# Antibody Fv substitutions against an XRE-family helix-turn-helix domain

The binder covered a patch of helices and adjoining loops, mostly polar and rich in arginine, on the XRE-family HTH domain of a DNA-binding transcriptional regulator from Eubacterium aggregans. Every structure and binding outcome described here was computed, not measured.

Target: MNSRIKEIRKSLNMTQDEFGKKIGVARNSVASYEIGRRTPTEAIILSICREFRVNEEWFRTGAGDMFIAMNEDEEIAAFCGDLCAGSDPLIAKIVLYYARLSDEDKAFVRRMIEDLGHLVQ

Starting Fv: VH: EVQLEESGPELVKPGASVKISCKASGYTITDYPINWLRQKPGQGLEWIGWVHGDYTAYNEKFKDKATLTADTSSSIVYMHLSSLTSDDNAVYFCTREDLHIGLDYWGEGTLLTVSS VL: DILMTQTPLSLPVSLGDQASISCRSSQSVLDSNGNNYLEWYLQKPGQSPTLLIYKGSNRFSGVPDRFSGSGSGTDFTLKISRVEAEDLGVYYCFQNYSDTLTFGAGTKLEVK

Predicted starting complex, target first:
Amino acid sequence: MNSRIKEIRKSLNMTQDEFGKKIGVARNSVASYEIGRRTPTEAIILSICREFRVNEEWFRTGAGDMFIAMNEDEEIAAFCGDLCAGSDPLIAKIVLYYARLSDEDKAFVRRMIEDLGHLVQ
Amino acid sequence: EVQLEESGPELVKPGASVKISCKASGYTITDYPINWLRQKPGQGLEWIGWVHGDYTAYNEKFKDKATLTADTSSSIVYMHLSSLTSDDNAVYFCTREDLHIGLDYWGEGTLLTVSS
Amino acid sequence: DILMTQTPLSLPVSLGDQASISCRSSQSVLDSNGNNYLEWYLQKPGQSPTLLIYKGSNRFSGVPDRFSGSGSGTDFTLKISRVEAEDLGVYYCFQNYSDTLTFGAGTKLEVK
């Protein structure tokens, strides 16, 4: 389990300080977990799994995939979070523009997107 | 046999920096943390930090004073102390930590004297 | 930080006497697995400290059985059943439970 903390952090390209901040622990605690000096509490284990979408069975036993696959709603939520953090300002403007359209204009844009979907099938 | 050999006594001027070494032998240094402690004259022991391969942890009191590094190829651990003042006069110990036991092997200590 | 309070700070004894040293931590050092992260060290004059007791009560290899550790959580005691000349020095308790490791102030064991 302790060595898999390093695997998670490295997969996410995070420093120990960044990782610790996400789960509410100091950098020294993250270092202690990764070398096996400390075992995380149940609360910390659950926080890691929730915060980083880690497969709990994999984290505890090594069985299965490291990360939990997102369904479509979850993918959209994560993408929106990234947009709010400034990942793609152009796309953020496009989303806002669509949100401000009238119901009639939204329907028109929706039909255009559906037509494009048929062209690429 | 496990041995920790610290570098010899240091006499330095205020404002200087010093690098104290701890050469480990008789074991693989990446298997055990090395802790550094300070003992001022006539006083108790204070923990500075530990180093384990590329991993470090520091006492918040010392994070701007001490930097710990390890050279695994030579089996030497270093402690760099910066901006020295007379408050840094002390003996500095390196010690090996067995995570299931405690601080089981100790260096003989390095006397640091910061003189005006 | 966990404050470690040792009593007494000075313990004069006659050789052959029993000695008892107390260590109290400001927070519990007992983990969920039942391990007390409390160690005892002896520093003889002019020497590096040496490990005596780990996990509250376990004697380290080579430590005479006249040394015993007891206690749990926040209250710990080191006892020496019959003090010998080689036992003189400063005794430190040490917690390795938190991310900041701390020592007690020490107890000097000395001849009356």

Numbering is sequential along each chain. Binder residues are labelled VH or VL, and unlabelled residues belong to the target. Initially, CDR-H2 lay over Ala31 and Ile35, CDR-H3 met Arg37, and CDR-L3 reached from Asn28 to Arg38. Each candidate was made from, and compared with, the best design so far, called the parent.

## 1. VH His52Lys

VH His52Lys gave a large predicted gain and became the parent. Both side chains packed against Ile35 from CDR-H2, while VH Tyr55 lost its packing on Lys6. Lysine's flexible hydrocarbon stem may fit Ile35 better than a ring does, but the contacts do not explain so large an effect.

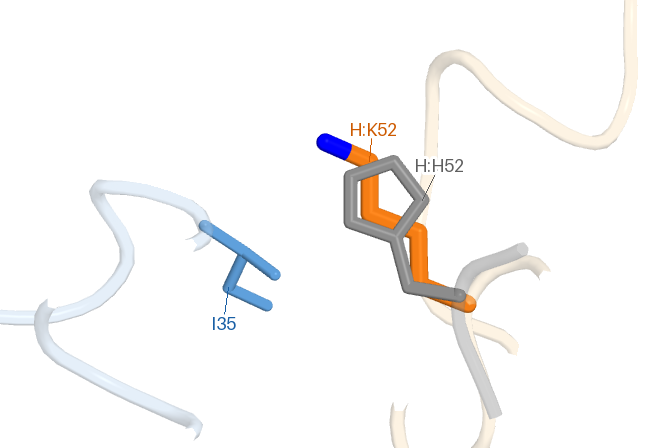
VH His52Lys beside Ile35, with the old side chain gray, the new one orange and target residues blue. Throughout, dashed lines are the polar contacts of just the one model drawn; only those that persist from model to model count as bonds in the text.

## 2. VH Lys52Thr, Tyr55Leu and Tyr58Ser

Together, VH Lys52Thr, Tyr55Leu and Tyr58Ser were predicted to impair binding severely. VH Thr52 only grazed Ile35. VH Tyr55 had hydrogen-bonded to Lys6 and Glu34 and covered Ala31, Glu34 and Ile35, whereas leucine kept only the Ile35 packing. VH Ser58 retained the backbone hydrogen bond to Asn28, but VL Leu101 left Arg37. The smaller side chains probably covered too little surface.

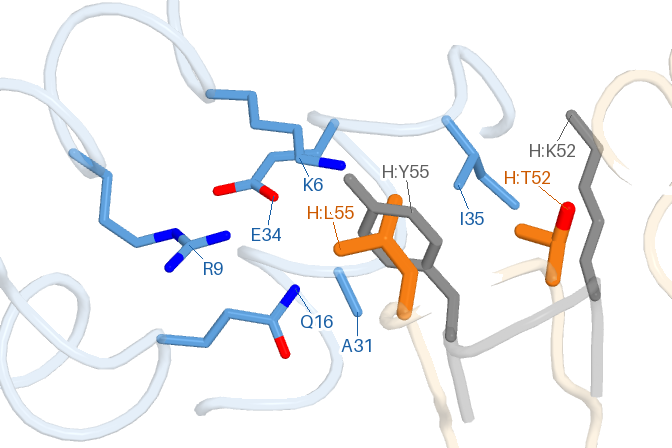
VH Tyr55Leu and Lys52Thr with Lys6, Arg9, Gln16, Ala31, Glu34 and Ile35.

## 3. VH Ala57Pro and Leu99Tyr, VL Ser98Tyr

Predicted affinity fell sharply with VH Ala57Pro, VH Leu99Tyr and VL Ser98Tyr. In the parent, VH Ala57 packed on Asn28, VH Leu99 packed on Arg37, and VL Ser98 brushed Arg37 and Arg38. The candidate had no reliable binding pose, so backbone strain from proline or crowding by the tyrosines remained guesses.

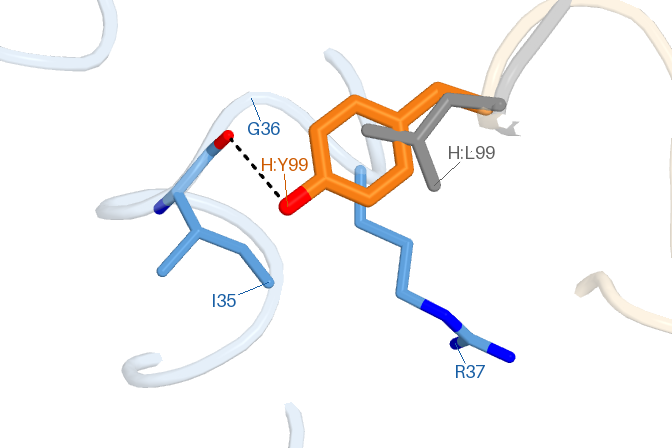
VH Leu99Tyr with Ile35, Gly36 and Arg37.

## 4. VH Tyr55Arg

VH Tyr55Arg was predicted to destabilize the complex greatly. The Fv could no longer be placed with confidence. The substitution removed the ring covering Ala31, Glu34 and Ile35, and its positive charge may have been unwelcome near Lys6, despite the acidic Glu34.

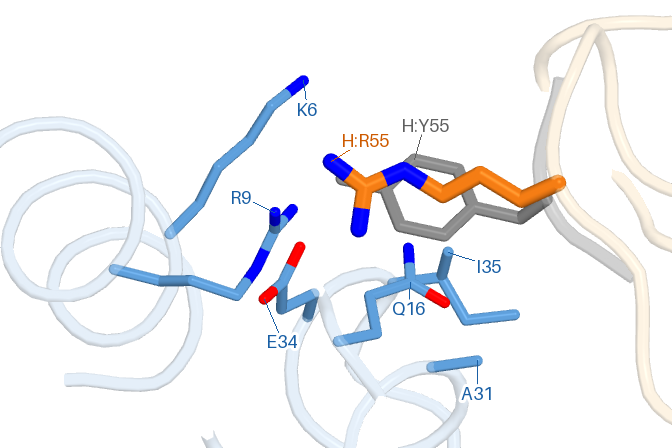
VH Tyr55Arg, laid onto the parent's pose, with Lys6, Arg9, Gln16, Ala31, Glu34 and Ile35.

## 5. VH Tyr55Lys, VL Leu101Lys

Pairing VH Tyr55Lys with VL Leu101Lys produced a large predicted loss. The binding geometry was again uncertain. The old residues had contacted Lys6 and Arg37, respectively, so either lysine could have met charge repulsion.

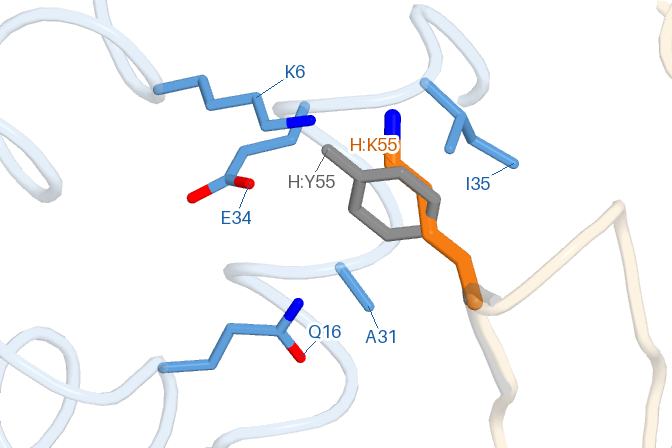
VH Tyr55Lys, laid onto the parent's pose, with Lys6, Gln16, Ala31, Glu34 and Ile35.

## 6. VH Tyr58Phe

VH Tyr58Phe left predicted affinity essentially unchanged, and the parent was kept. The hydrogen bond to Asn28 involved the backbone and survived, suggesting that the tyrosine hydroxyl was dispensable.

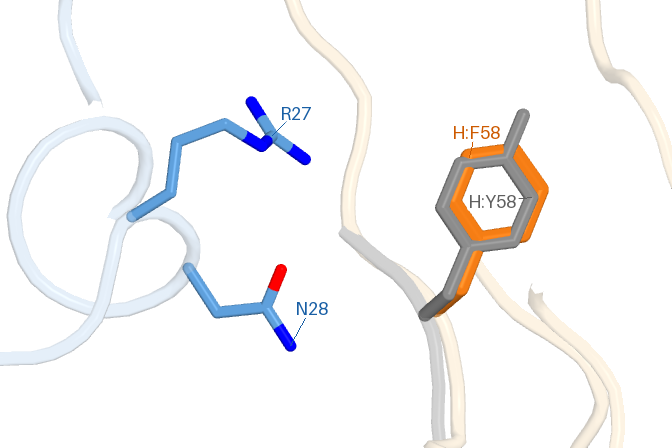
VH Tyr58Phe with Arg27 and Asn28.

## 7. VL Leu101Arg

The predicted effect of VL Leu101Arg was strongly negative. Leucine had packed against Arg37 from CDR-L3, and with arginine no dependable pose emerged. Replacing a nonpolar neighbor of Arg37 with a like charge was the probable cause.

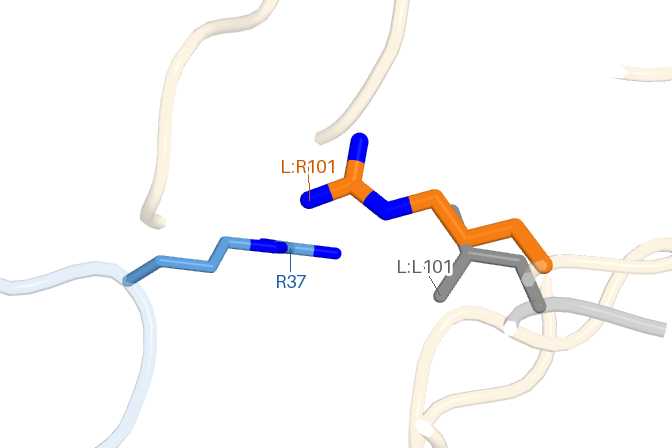
VL Leu101Arg beside Arg37.

## 8. VH Ala57His and Leu99Phe, VL Asp99Val

VH Ala57His, VH Leu99Phe and VL Asp99Val were jointly predicted to impair binding greatly. The Fv adopted a different pose: VH His57 and VL Val99 lay on Ile35, and VH Phe99 met Ser32 and Arg38 instead of Arg37. Valine could not reproduce the hydrogen bonds from VL Asp99 to Ser29 and Ser32, though no single substitution could be blamed.

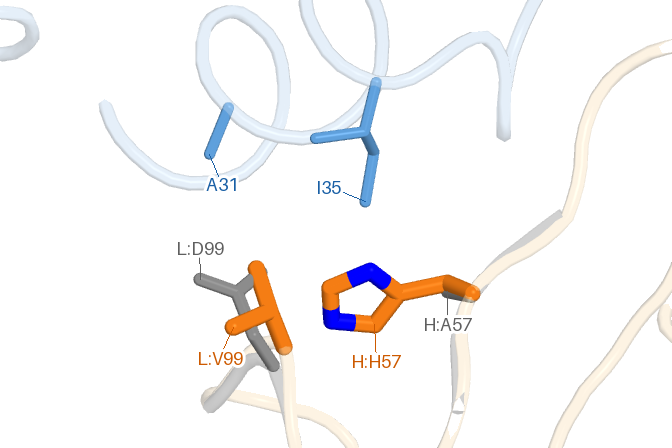
VL Asp99Val and VH Ala57His with Ala31 and Ile35, the parent laid onto the new pose.

## 9. VL Asp99Tyr

VL Asp99Tyr brought a steep decrease in predicted affinity. Tyrosine packed on Ser29 and Ser32 and hydrogen-bonded to Tyr33, but gave up the aspartate's hydrogen bonds to those serines and its packing on Asn28. A compact carboxylate apparently suited these hydroxyls better.

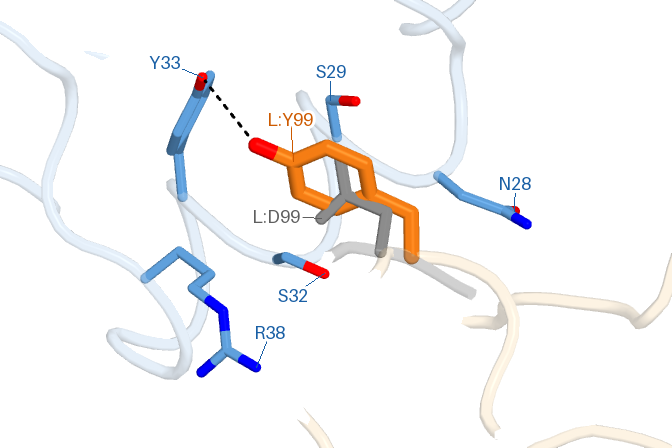
VL Asp99Tyr with Asn28, Ser29, Ser32, Tyr33 and Arg38.

## 10. VH Tyr55Asn

A large predicted loss followed VH Tyr55Asn. No convincing pose was found. Asparagine adds no charge, so this parent seemed to depend on the tyrosine's reach and its packing across Ala31, Glu34 and Ile35.

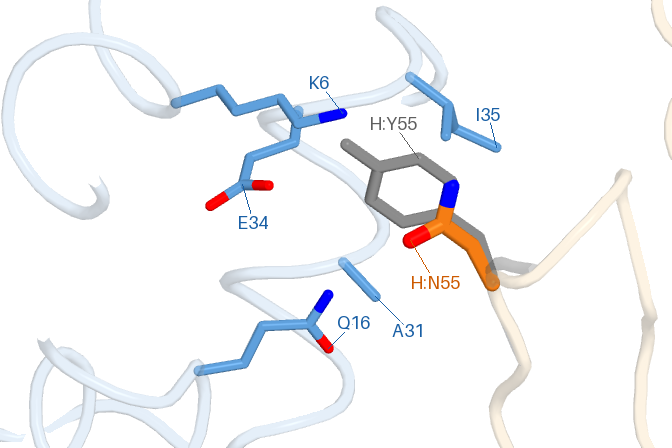
VH Tyr55Asn, laid onto the parent's pose, with Lys6, Gln16, Ala31, Glu34 and Ile35.

## 11. VH Tyr58Phe, VL Leu101Phe

VH Tyr58Phe with VL Leu101Phe was predicted to stabilize the complex, and both were carried forward. The backbone bond to Asn28 and the packing on Arg37 persisted. VH Tyr55 gained packing on Lys6, VH Leu99 on Ile35 and VL Asp99 on Ala26. Meanwhile, VL Asp99 stopped packing on Asn28 and Ser29, and VL Asn96 lost its hydrogen bond to Arg37.

Since VH Tyr58Phe alone had been neutral, VL Phe101 was the likelier contributor, perhaps because an aromatic face suits arginine's flat, charged end.

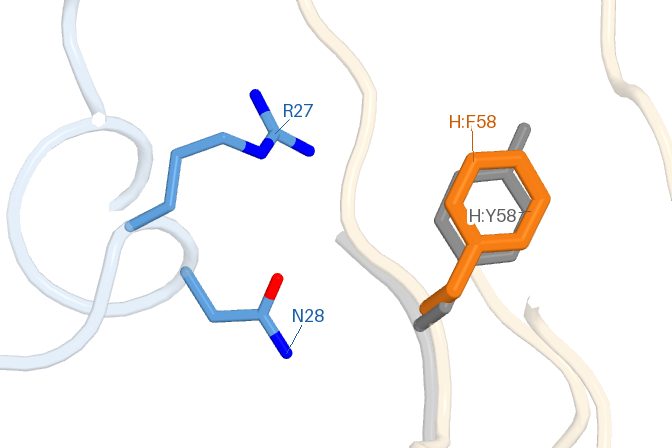
VH Tyr58Phe with Arg27 and Asn28.

## 12. VH Leu99Gln, VL Ser32Thr

Combining VH Leu99Gln and VL Ser32Thr had a strongly negative predicted effect. Leucine had packed on Ile35 and Arg37, which glutamine merely skimmed. VH Trp50 also lost Arg37, and VL Asp99 lost a salt bridge to Arg38, although VL Asn96 gained a backbone bond there. VL position 32 made no stable contact in either form, leaving the glutamine as the main suspect.

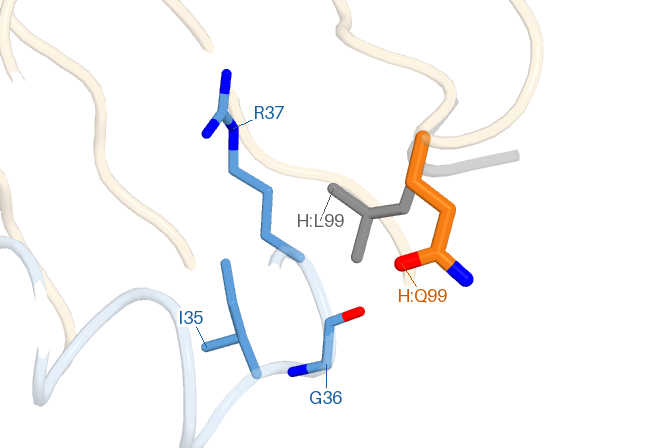
VH Leu99Gln with Ile35, Gly36 and Arg37.

## 13. VH Leu99Ala

Predicted affinity dropped heavily with VH Leu99Ala. Alanine made no lasting target contact, and the salt bridge from VL Asp99 to Arg38 disappeared. New packing by VH Glu97 on Arg37 and VL Asp99 on Asn28 evidently could not replace leucine's nonpolar bulk.

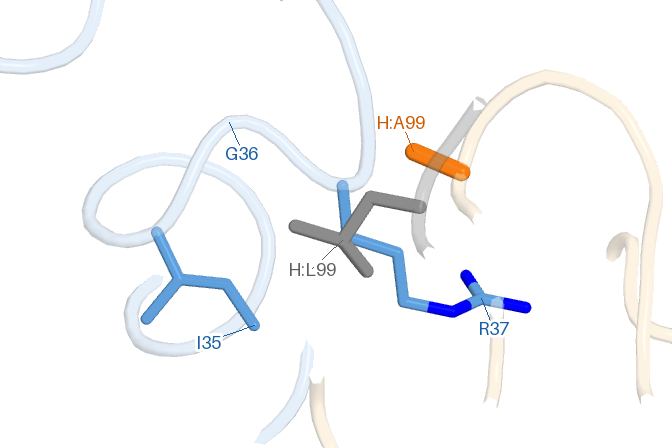
VH Leu99Ala with Ile35, Gly36 and Arg37.

## 14. VH Tyr55Asn, VL Asn96Thr and Thr100Tyr

VH Tyr55Asn, VL Asn96Thr and VL Thr100Tyr were predicted to improve binding, making this candidate the parent. VH Asn55 gave up the tyrosine's broad packing and Glu34 bond, but stayed on Ile35 and hydrogen-bonded to Gln16. Next door, VH Asp54 formed a salt bridge with Lys6.

VL Asn96 had only grazed Arg37, whereas VL Thr96 made a backbone hydrogen bond to Arg38, as VL Ser98 now did. VL Tyr100 packed on Asn28, where threonine had made no steady contact. VL Asp99 also regained Asn28 but left Ala26, and VH Leu99 left Ile35.

VH Tyr55Asn alone had caused a large predicted loss in an earlier parent. The added CDR-L3 contacts may have compensated here, but the credit belongs to the combination.

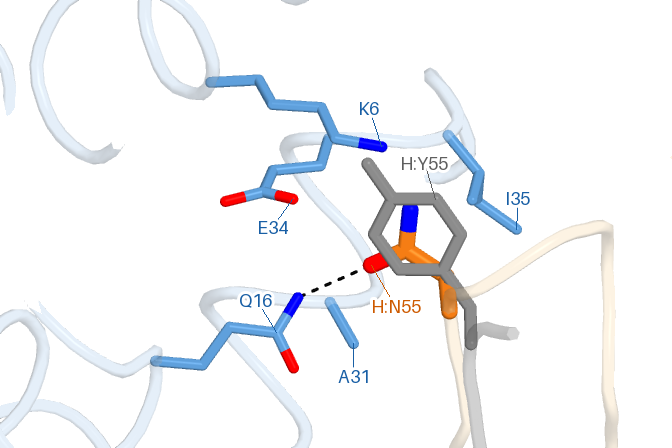
VH Tyr55Asn with Lys6, Gln16, Ala31, Glu34 and Ile35.

## 15. VL Phe101Trp

VL Phe101Trp resulted in a predicted loss. Tryptophan still packed on Arg37, but VL Ser98 lost its backbone bond to Arg38, and VL Asp99 lost its Ser29 packing and Ser32 hydrogen bond. The larger ring may have nudged CDR-L3 out of position.

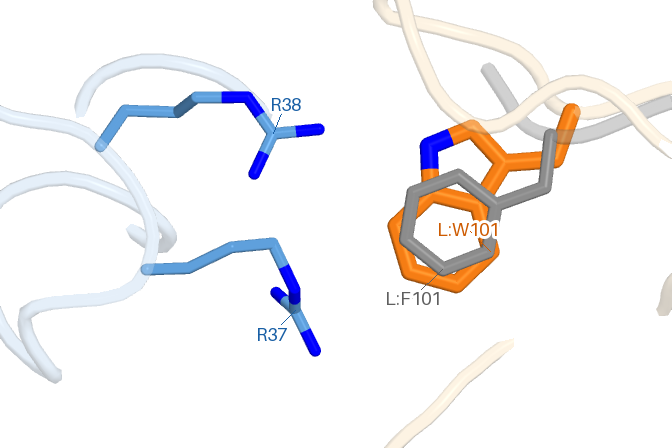
VL Phe101Trp with Arg37 and Arg38.

## 16. VH Lys52His and Asn55Ser

Predicted affinity decreased with VH Lys52His and Asn55Ser. Histidine still packed on Ile35, but serine lost both that packing and the Gln16 hydrogen bond. VL Asp99 stopped packing on Arg38, while VH Asp54 gained a salt bridge to Lys10. Reversing candidate 1 and shortening VH position 55 could both have contributed.

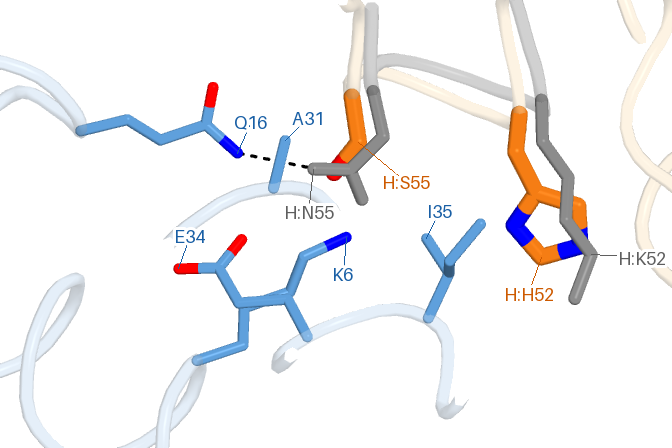
VH Asn55Ser and Lys52His with Lys6, Gln16, Ala31, Glu34 and Ile35.

## 17. VH Pro33Ile, VL Asp99Glu and Tyr100Glu

VH Pro33Ile, VL Asp99Glu and VL Tyr100Glu were predicted to destabilize the complex severely. VH Ile33 packed on Ile35, which proline had only brushed, and VH Trp50 gained Ser32. However, VL Glu99 lost the aspartate's bonds to Asn28, Ser29, Ser32 and Arg38, and VL Glu100 lost the packing on Asn28. Negative charge apparently needed precise placement, even on this basic surface.

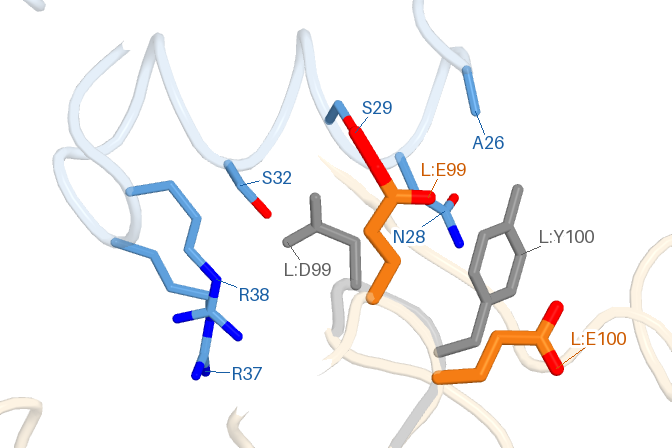
VL Asp99Glu and Tyr100Glu with Ala26, Asn28, Ser29, Ser32, Arg37 and Arg38.

## What the predictions favor

Candidate 14 was the best design, with a confidently modelled interface and a large predicted gain over the start. It carried VH His52Lys, Tyr55Asn and Tyr58Phe, and VL Asn96Thr, Thr100Tyr and Leu101Phe.

Final Fv: VH: EVQLEESGPELVKPGASVKISCKASGYTITDYPINWLRQKPGQGLEWIGWVKGDNTAFNEKFKDKATLTADTSSSIVYMHLSSLTSDDNAVYFCTREDLHIGLDYWGEGTLLTVSS VL: DILMTQTPLSLPVSLGDQASISCRSSQSVLDSNGNNYLEWYLQKPGQSPTLLIYKGSNRFSGVPDRFSGSGSGTDFTLKISRVEAEDLGVYYCFQTYSDYFTFGAGTKLEVK

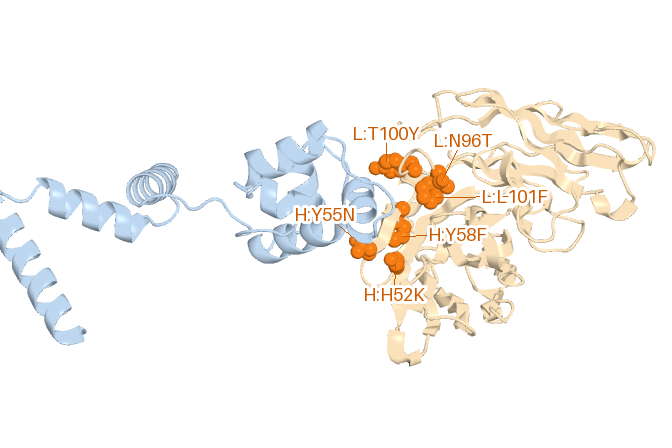
The final complex, with the target pale blue, the binder pale orange and side chains that differ from the start as orange spheres.

The predictions favored surrounding Arg37 with nonpolar side chains (VH Trp50, VH Leu99 and VL Phe101) and a salt bridge from VH Glu97. At Ser29, Ser32 and Arg38 they favored the short carboxylate of VL Asp99, with neighboring CDR-L3 residues making backbone bonds to Arg38.

Against Ile35, lysine was preferred to histidine at VH position 52. VH position 55 depended on context: tyrosine suited the earlier parents, while asparagine bonded to Gln16 in the final design, alongside the salt bridge from VH Asp54 to Lys6. VH Ala57 and VL Tyr100 covered Asn28, and VH position 58 accepted either tyrosine or phenylalanine.

The predictions argued against positive charge at VH position 55 or VL position 101, tryptophan at VL position 101, a small or polar residue at VH position 99, and replacing VL Asp99.